Researcher: This site mixes arginines and lysines with aromatic and other nonpolar side chains, so a binder has to cover greasy patches while accommodating a lot of positive charge. The target is a NUMOD4 motif-containing HNH endonuclease from an unclassified Corynebacterium, possibly just one domain of it.

Target sequence: MAVSHISNQEVWKQIAGYEGLYEVSNRGRVRSLDRVAANGRKFKGKVLRTVTNHNGHIRVMLHKDRKPKYHWVHRLVLEAFVGPRPENYDACHNNGIPDDNRPENLRWDTRSANAKDRVLHGNHYNYEKEKCPRGHLLVQPNLKPADYKRGWRNCLACARAKNTIYSRPGLKDDFQRIADARYEAIMNR

Starting helical minibinder: QIEFDDVMGDNALAYLNQLSDRQEEYGASEDAWDLFYLIIHDDDEAERRRYFETLMSAIEEARRRRQ

The two are predicted to dock like this:
């Protein structure tokens, strides 16, 4: 088996039932594909706008056979990158962040395990209390701008600390302390 | 009476399905179905409003021609 480094490259896969019409990516985005209208006019494919429901889950409207229908993006990602939904399973977020729809953060799991995850992570739709693994609030201004524009909530302080350690490997054991310092600088602006 | 704000709001899917049903019932043209697609997916609100207004006129014309 060849070792591959594909974590930074966006990969697009077809959505079952919407082949040739829409695709979903490993960054949790959904796009329409090029199509030809009835009069021969070409409609260019594009990344679709999404809707966030009250509990933070992301949905997208897809159109086929003259009928629109909402789809949960995390289910589309799981179906495309992992496999079809097993009977009586729900789509779950491993880190409890409902708009982090990368396949590595998703799993199929039983309804009881999903209910336990919601209790363990608390009231997840209260984004203002959500923290990264090092204890930094995942709120503006501490959200990485590029990831936020793509629908991901990632800690800016930790990203800056990683860049510091990448440039100076001797600081690797100080990651928490450096990230905390970056967090204080970001939040006290 | 379906308004543009209805297809932009919290109940958009329900209203869009009503428009789809009317287009099927009255035999709307393929150009009308292309407008319907654009209302759903275009990013520009002003263009979406223009498409919606054109679509509603086309549906009414199709309704009149049916009878």

How do they meet?

Modeller: All the structures and binding outcomes here come from computational prediction, with nothing measured in an assay. The binder's second helix lies along target M61 and the stretch from R66 to Y70. Its third helix reaches target R35, F43, H63 and Y22. Each design makes swaps in the template, meaning the best binder so far.

Researcher: What happens with N to L at position 17, D to E at position 31 and Y to L at position 37?

Modeller: There is a large predicted loss. In the template, N17 touches target P68, D31 grazes target N39, and Y37 rests against target R35 and F43. Losing that ring may matter, but the variant has no reliable pose, and the swaps cannot be separated.

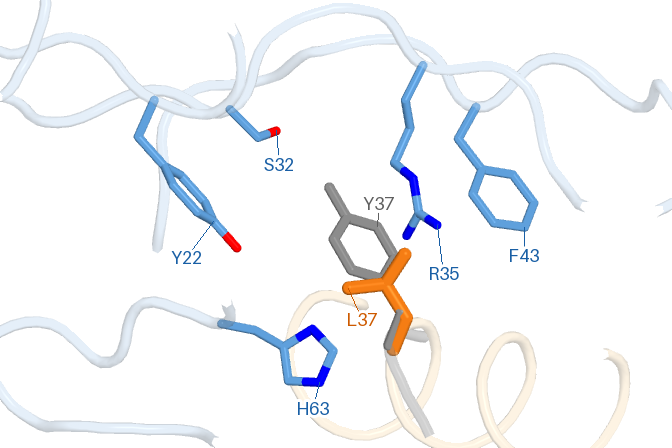
Y to L at position 37, overlaid on the earlier pose near target R35 and F43, with the old side chain gray, the new one orange and target residues blue. In every panel, a dashed line is a polar contact in that particular model; the text follows the consensus of the predictions, so the two can differ.

Researcher: And L to A at position 13, L to V at position 16 and E to T at position 24?

Modeller: This is expected to be a much weaker binder, again with no trustworthy pose. Both leucines cover target M61, and L13 also meets target P68, K69 and Y70, while E24 only brushes target R66. Shrinking both plausibly leaves that patch underfilled.

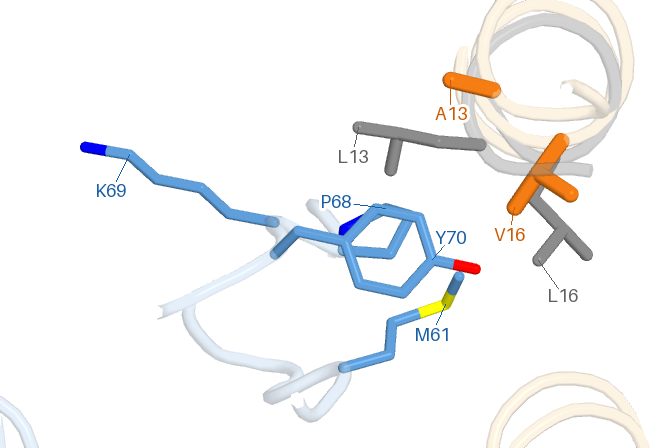
L to A at position 13 and L to V at position 16, overlaid on the earlier pose beside target M61, P68, K69 and Y70.

Researcher: What about D to E at position 10?

Modeller: Predicted affinity rises, and this becomes the template. The loop residue keeps its charge and gains reach, but it only skims target R59 before and after, so the contacts leave the gain unexplained.

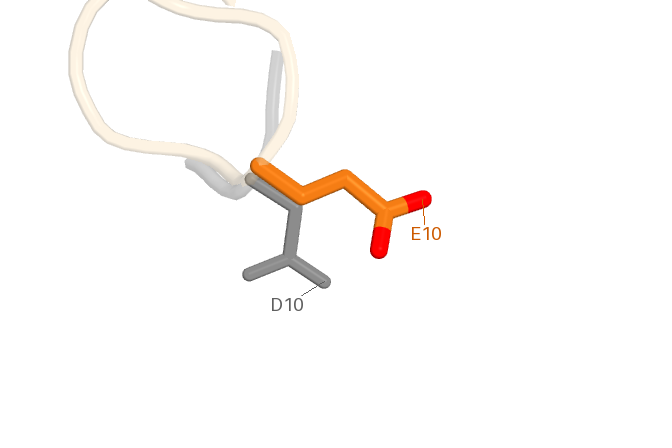
D to E at position 10, with no target residue near enough to draw.

Researcher: Suppose we take N to Q at position 17 and D to N at position 34.

Modeller: Predicted affinity falls sharply. The template's N17 sits against target P68, and its D34 against target A37 and F43. The pair removes a negative charge near a basic surface, but without a dependable pose the cause stays open.

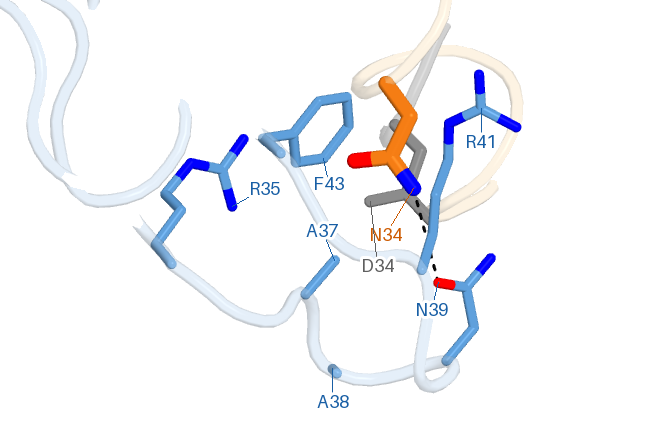
D to N at position 34, among target R35, A37, N39, R41 and F43.

Researcher: And N to Q at position 17 and D to N at position 34, together with Q to M at position 23?

Modeller: That is a better predicted binder, and all three carry forward. Q17 adds a hydrogen bond to the backbone of target P68. N34 trades target A37 for R41, keeps F43, and hydrogen-bonds to target N39, as binder D31 now does. Position 23 is the only difference from the previous design, yet neither residue there holds a steady target contact, so the interface doesn't explain the reversal.

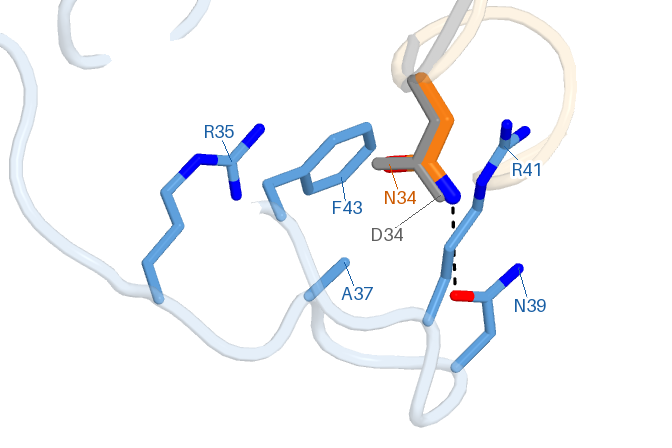
D to N at position 34 near target N39, R41 and F43, with the old binder overlaid on the new pose.

Researcher: How does L to M at position 13 fare?

Modeller: It gives a predicted loss. Methionine meets the same target residues as leucine: M61, P68, K69 and Y70. Its flexibility may cost something without earning a new interaction.

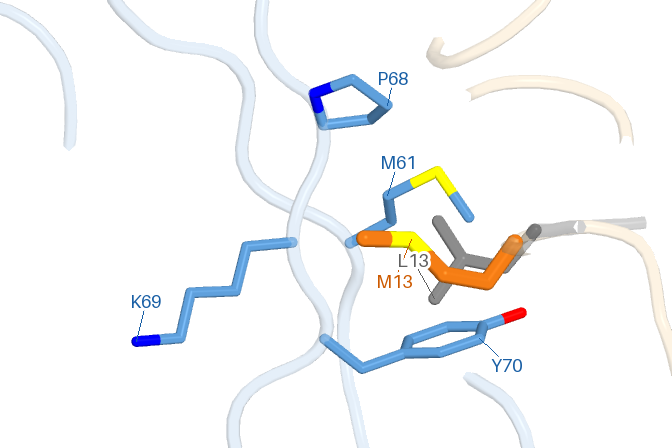
L to M at position 13, beside target M61, P68, K69 and Y70.

Researcher: What of L to D at position 38, I to V at position 40 and R to P at position 48?

Modeller: The result is a far poorer predicted binder. D38 forms a salt bridge with target R41 but gives up leucine's contact with target F43. V40 still meets target M61 and H63, though the backbone hydrogen bond to target R49 goes. P48 removes a positive charge near that arginine and touches target Y166, but proline may disrupt the fourth helix. Any of these could contribute.

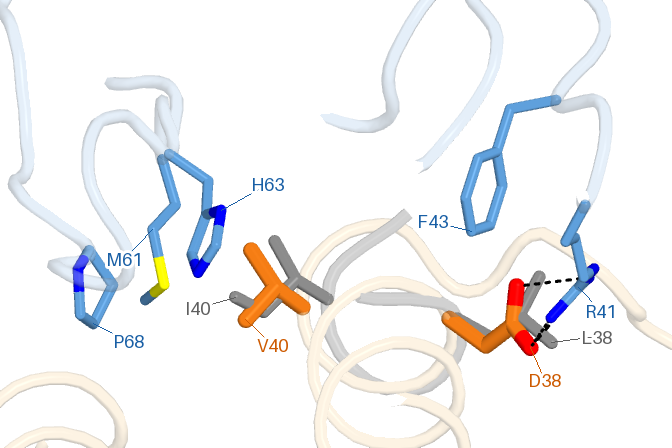
I to V at position 40 and L to D at position 38 near target R41, F43, M61 and H63, with the old binder overlaid on the new pose.

Researcher: And L to V at position 16 alone?

Modeller: Predicted affinity falls steeply. Valine keeps target M61 and also touches P68, while binder D43 loses a salt bridge to target R49. Valine is shorter and less suited to helices, so I infer a poorer fit or a less stable second helix.

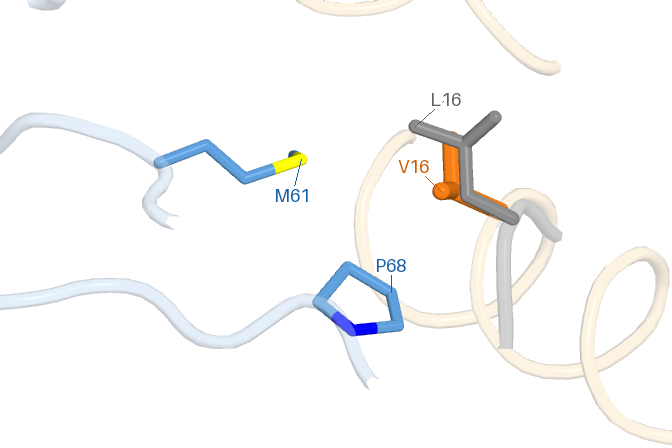
L to V at position 16, next to target M61 and P68.

Researcher: What about M to E at position 8 with L to E at position 13?

Modeller: This is expected to be a stronger binder, and it becomes the template. M8 had no lasting contact, whereas E8 forms a salt bridge with target R49. E13 leaves target M61 and P68, stays against K69 and Y70, and hydrogen-bonds to the Y70 backbone. Binder A12 now meets target Y70 and L16 reaches target P68, although binder D21 and E24 lose salt bridges to target K67. Both acids suit this basic surface, but neither can be credited alone.

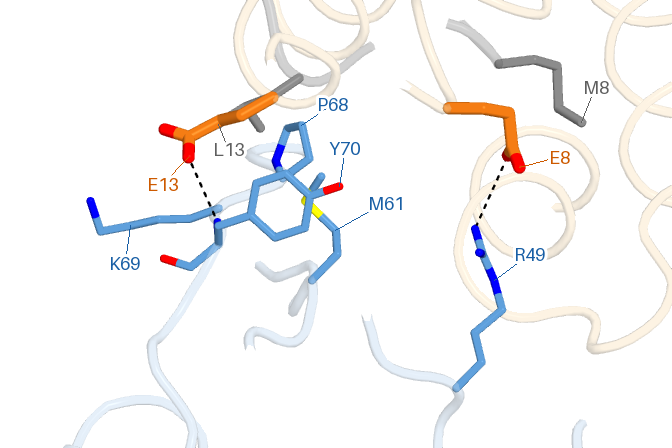
L to E at position 13 and M to E at position 8, with target R49, M61, P68, K69 and Y70.

Researcher: Now N to Q at position 34, H to V at position 41 and R to Y at position 48?

Modeller: A large predicted loss follows, and the pose shifts. Q34 keeps the hydrogen bond to target N39, and Y48 lies against target R49 without arginine's repulsion. V41, however, loses histidine's hydrogen bonds to target Y22 and K46, and binder E8 loses its salt bridge. Those missing links are plausible causes.

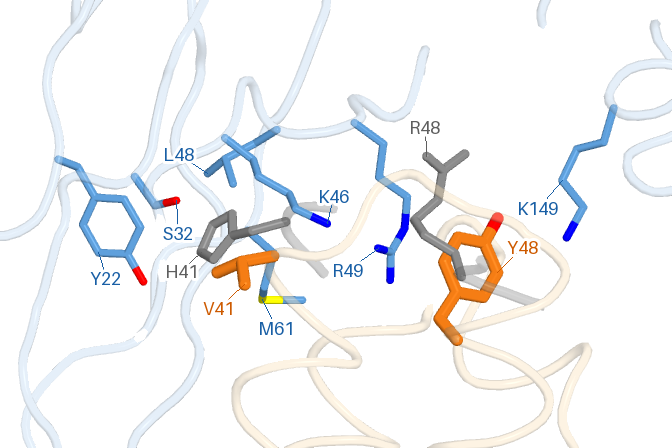
H to V at position 41 and R to Y at position 48, near target Y22, S32, K46, L48 and R49.

Researcher: What comes of E to N at position 10 and W to L at position 33?

Modeller: It is a poorer predicted binder. E10 grazes target R59, R153 and N154, and N10 only R59. Leucine still meets target R66, as tryptophan does, while binder I39 loses its backbone hydrogen bond to target R49. The lost charge may matter, but it isn't isolated.

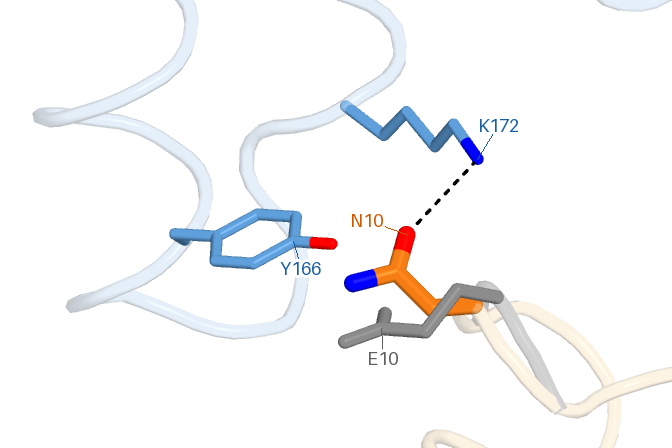
E to N at position 10 with target Y166 and K172, the old binder overlaid on the new pose.

Researcher: And E to R at position 30?

Modeller: Predicted affinity falls. Glutamate touches target A38 and N39, arginine keeps only A38, and binder N34 slips off target R41. A positive charge is probably unwelcome on so basic a surface.

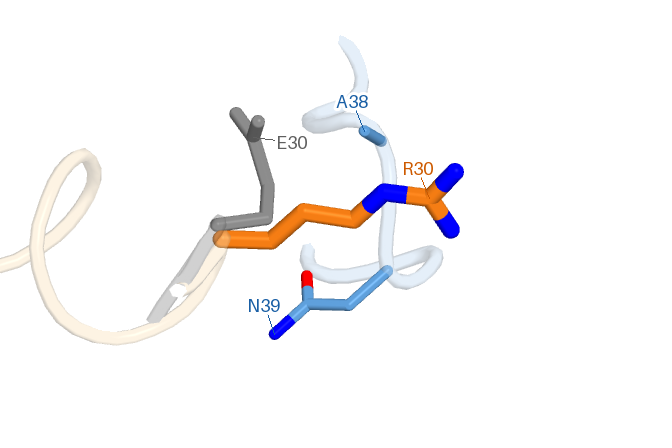
E to R at position 30 beside target A38 and N39, with the old binder overlaid on the new pose.

Researcher: How about E to F at position 8, A to Q at position 12 and S to A at position 20?

Modeller: That is expected to be a much weaker binder. Q12 adds contact with target M61 and a hydrogen bond to target Y70. But F8 cannot form the salt bridge to target R49, and A20 lacks the hydroxyl that bonds to the backbone of target R66. Those losses seem to outweigh the additions.

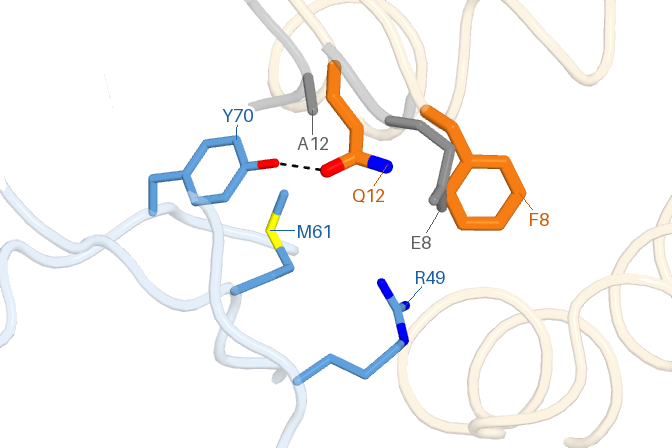
A to Q at position 12 and E to F at position 8, with target R49, M61 and Y70.

Researcher: And F to W at position 36, Y to D at position 37 and I to Q at position 39?

Modeller: Predicted affinity falls a long way, and the binder shifts. W36 keeps phenylalanine's contacts with target H63 and P68. D37 abandons target R35 and F43 for a salt bridge with target K46, and Q39 loses the backbone bond to target R49. Both designs lacking Y37 fare badly, though each has other swaps.

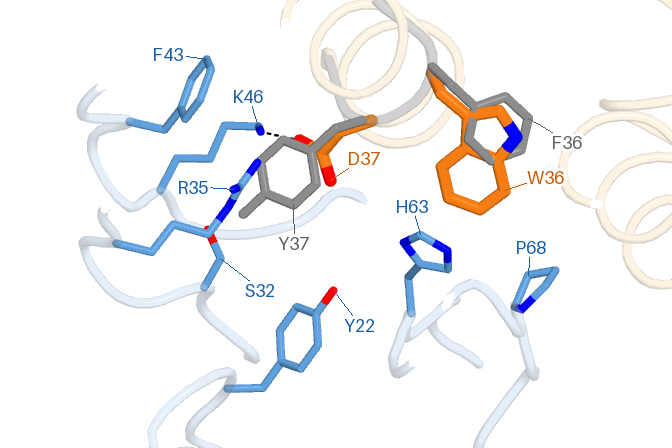
Y to D at position 37 and F to W at position 36, near target R35, F43, K46, H63 and P68.

Researcher: What about D to N at position 6 and E to F at position 10?

Modeller: The pair brings a predicted loss and a shifted pose. N6 gives up the salt bridge to target K162 and merely brushes target V51. F10 loses even glutamate's light contacts. Removing these acids probably lessens attraction to the target.

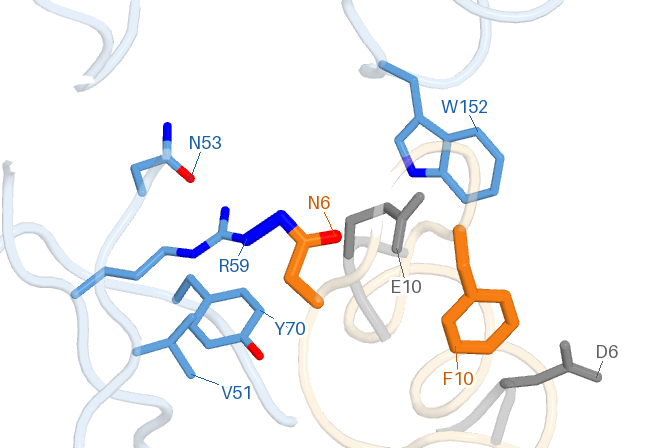
E to F at position 10 and D to N at position 6 near target V51, R59 and W152, with the old binder overlaid on the new pose.

Researcher: And E to F at position 13 with N to Y at position 34?

Modeller: It is a much poorer predicted binder. F13 spreads across target V51, R59, V60, M61 and Y70 but loses the bond to the Y70 backbone. Y34 keeps target R41 and F43 but loses the bond to N39. The pose moves, suggesting that the bulky rings displace the binder.

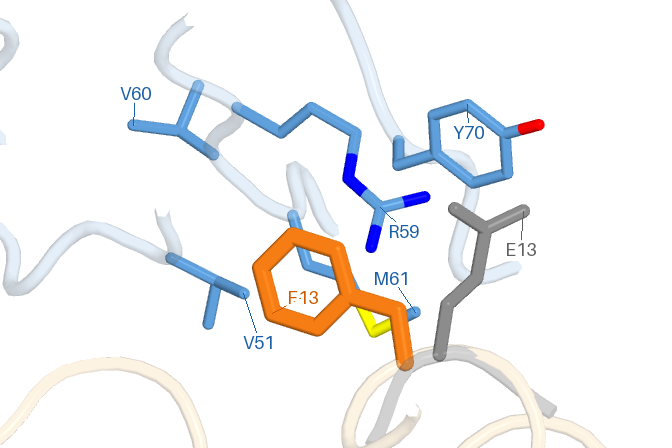
E to F at position 13 among target V51, R59, V60, M61 and Y70, with the old binder overlaid on the new pose.

Researcher: What does W to Q at position 33 do?

Modeller: Predicted affinity is essentially unchanged, and the template stays. Tryptophan lies against target R66 while glutamine hardly reaches it, so that contact appears dispensable.

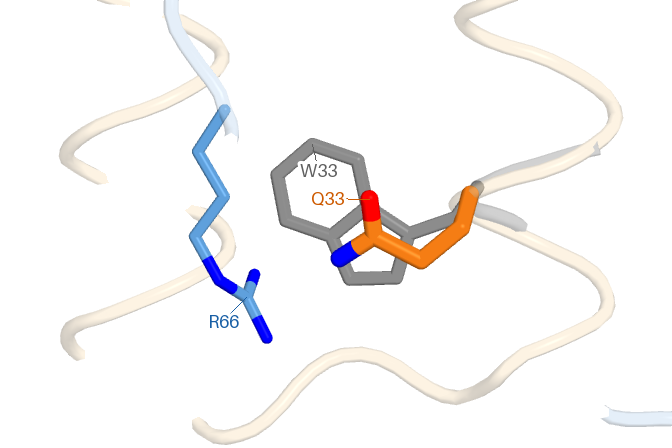
W to Q at position 33, beside target R66.

Researcher: Which design is best overall?

Modeller: The one carrying E8, E10, E13, Q17, M23 and N34. It has a confidently modelled interface and is expected to be a much stronger binder than the start.

Final sequence: QIEFDDVEGENAEAYLQQLSDRMEEYGASEDAWNLFYLIIHDDDEAERRRYFETLMSAIEEARRRRQ

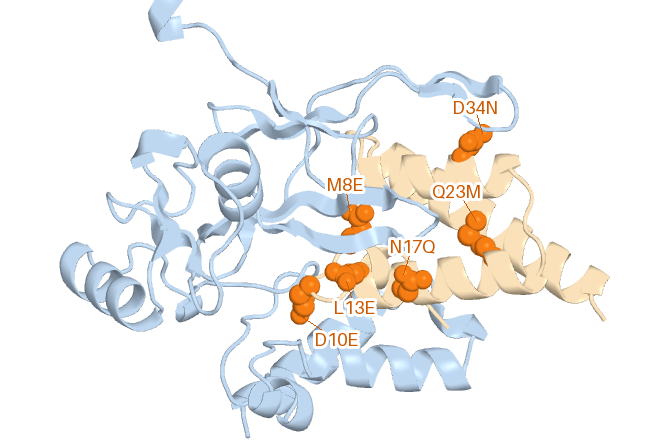
The final complex, with the target pale blue, the binder pale orange and side chains that differ from the start as orange spheres.

Researcher: So what does this target want?

Modeller: The predictions favor a nonpolar centre bordered by acids and hydrogen-bonding groups. In the centre, binder L16 covers target M61 and P68, F36 and I40 meet target H63, and Y37 and L38 meet target F43. Around them, binder D5, D6, E8 and D43 pair with target R134, K162, R49 and K46 respectively. Binder E13 and S20 bond to the target backbone, N34 to target N39, and H41 to target Y22.

Single swaps support leucine at position 16 and glutamate at 10 and 30, and show some tolerance at 33. M23 is favored for reasons the contacts don't reveal, and the other preferences rest on combined swaps or modelled contacts. The predictions argue against valine at 16, arginine at 30, replacing hydrogen-bonding residues with bulky rings, and trading contact with target F43 for a salt bridge.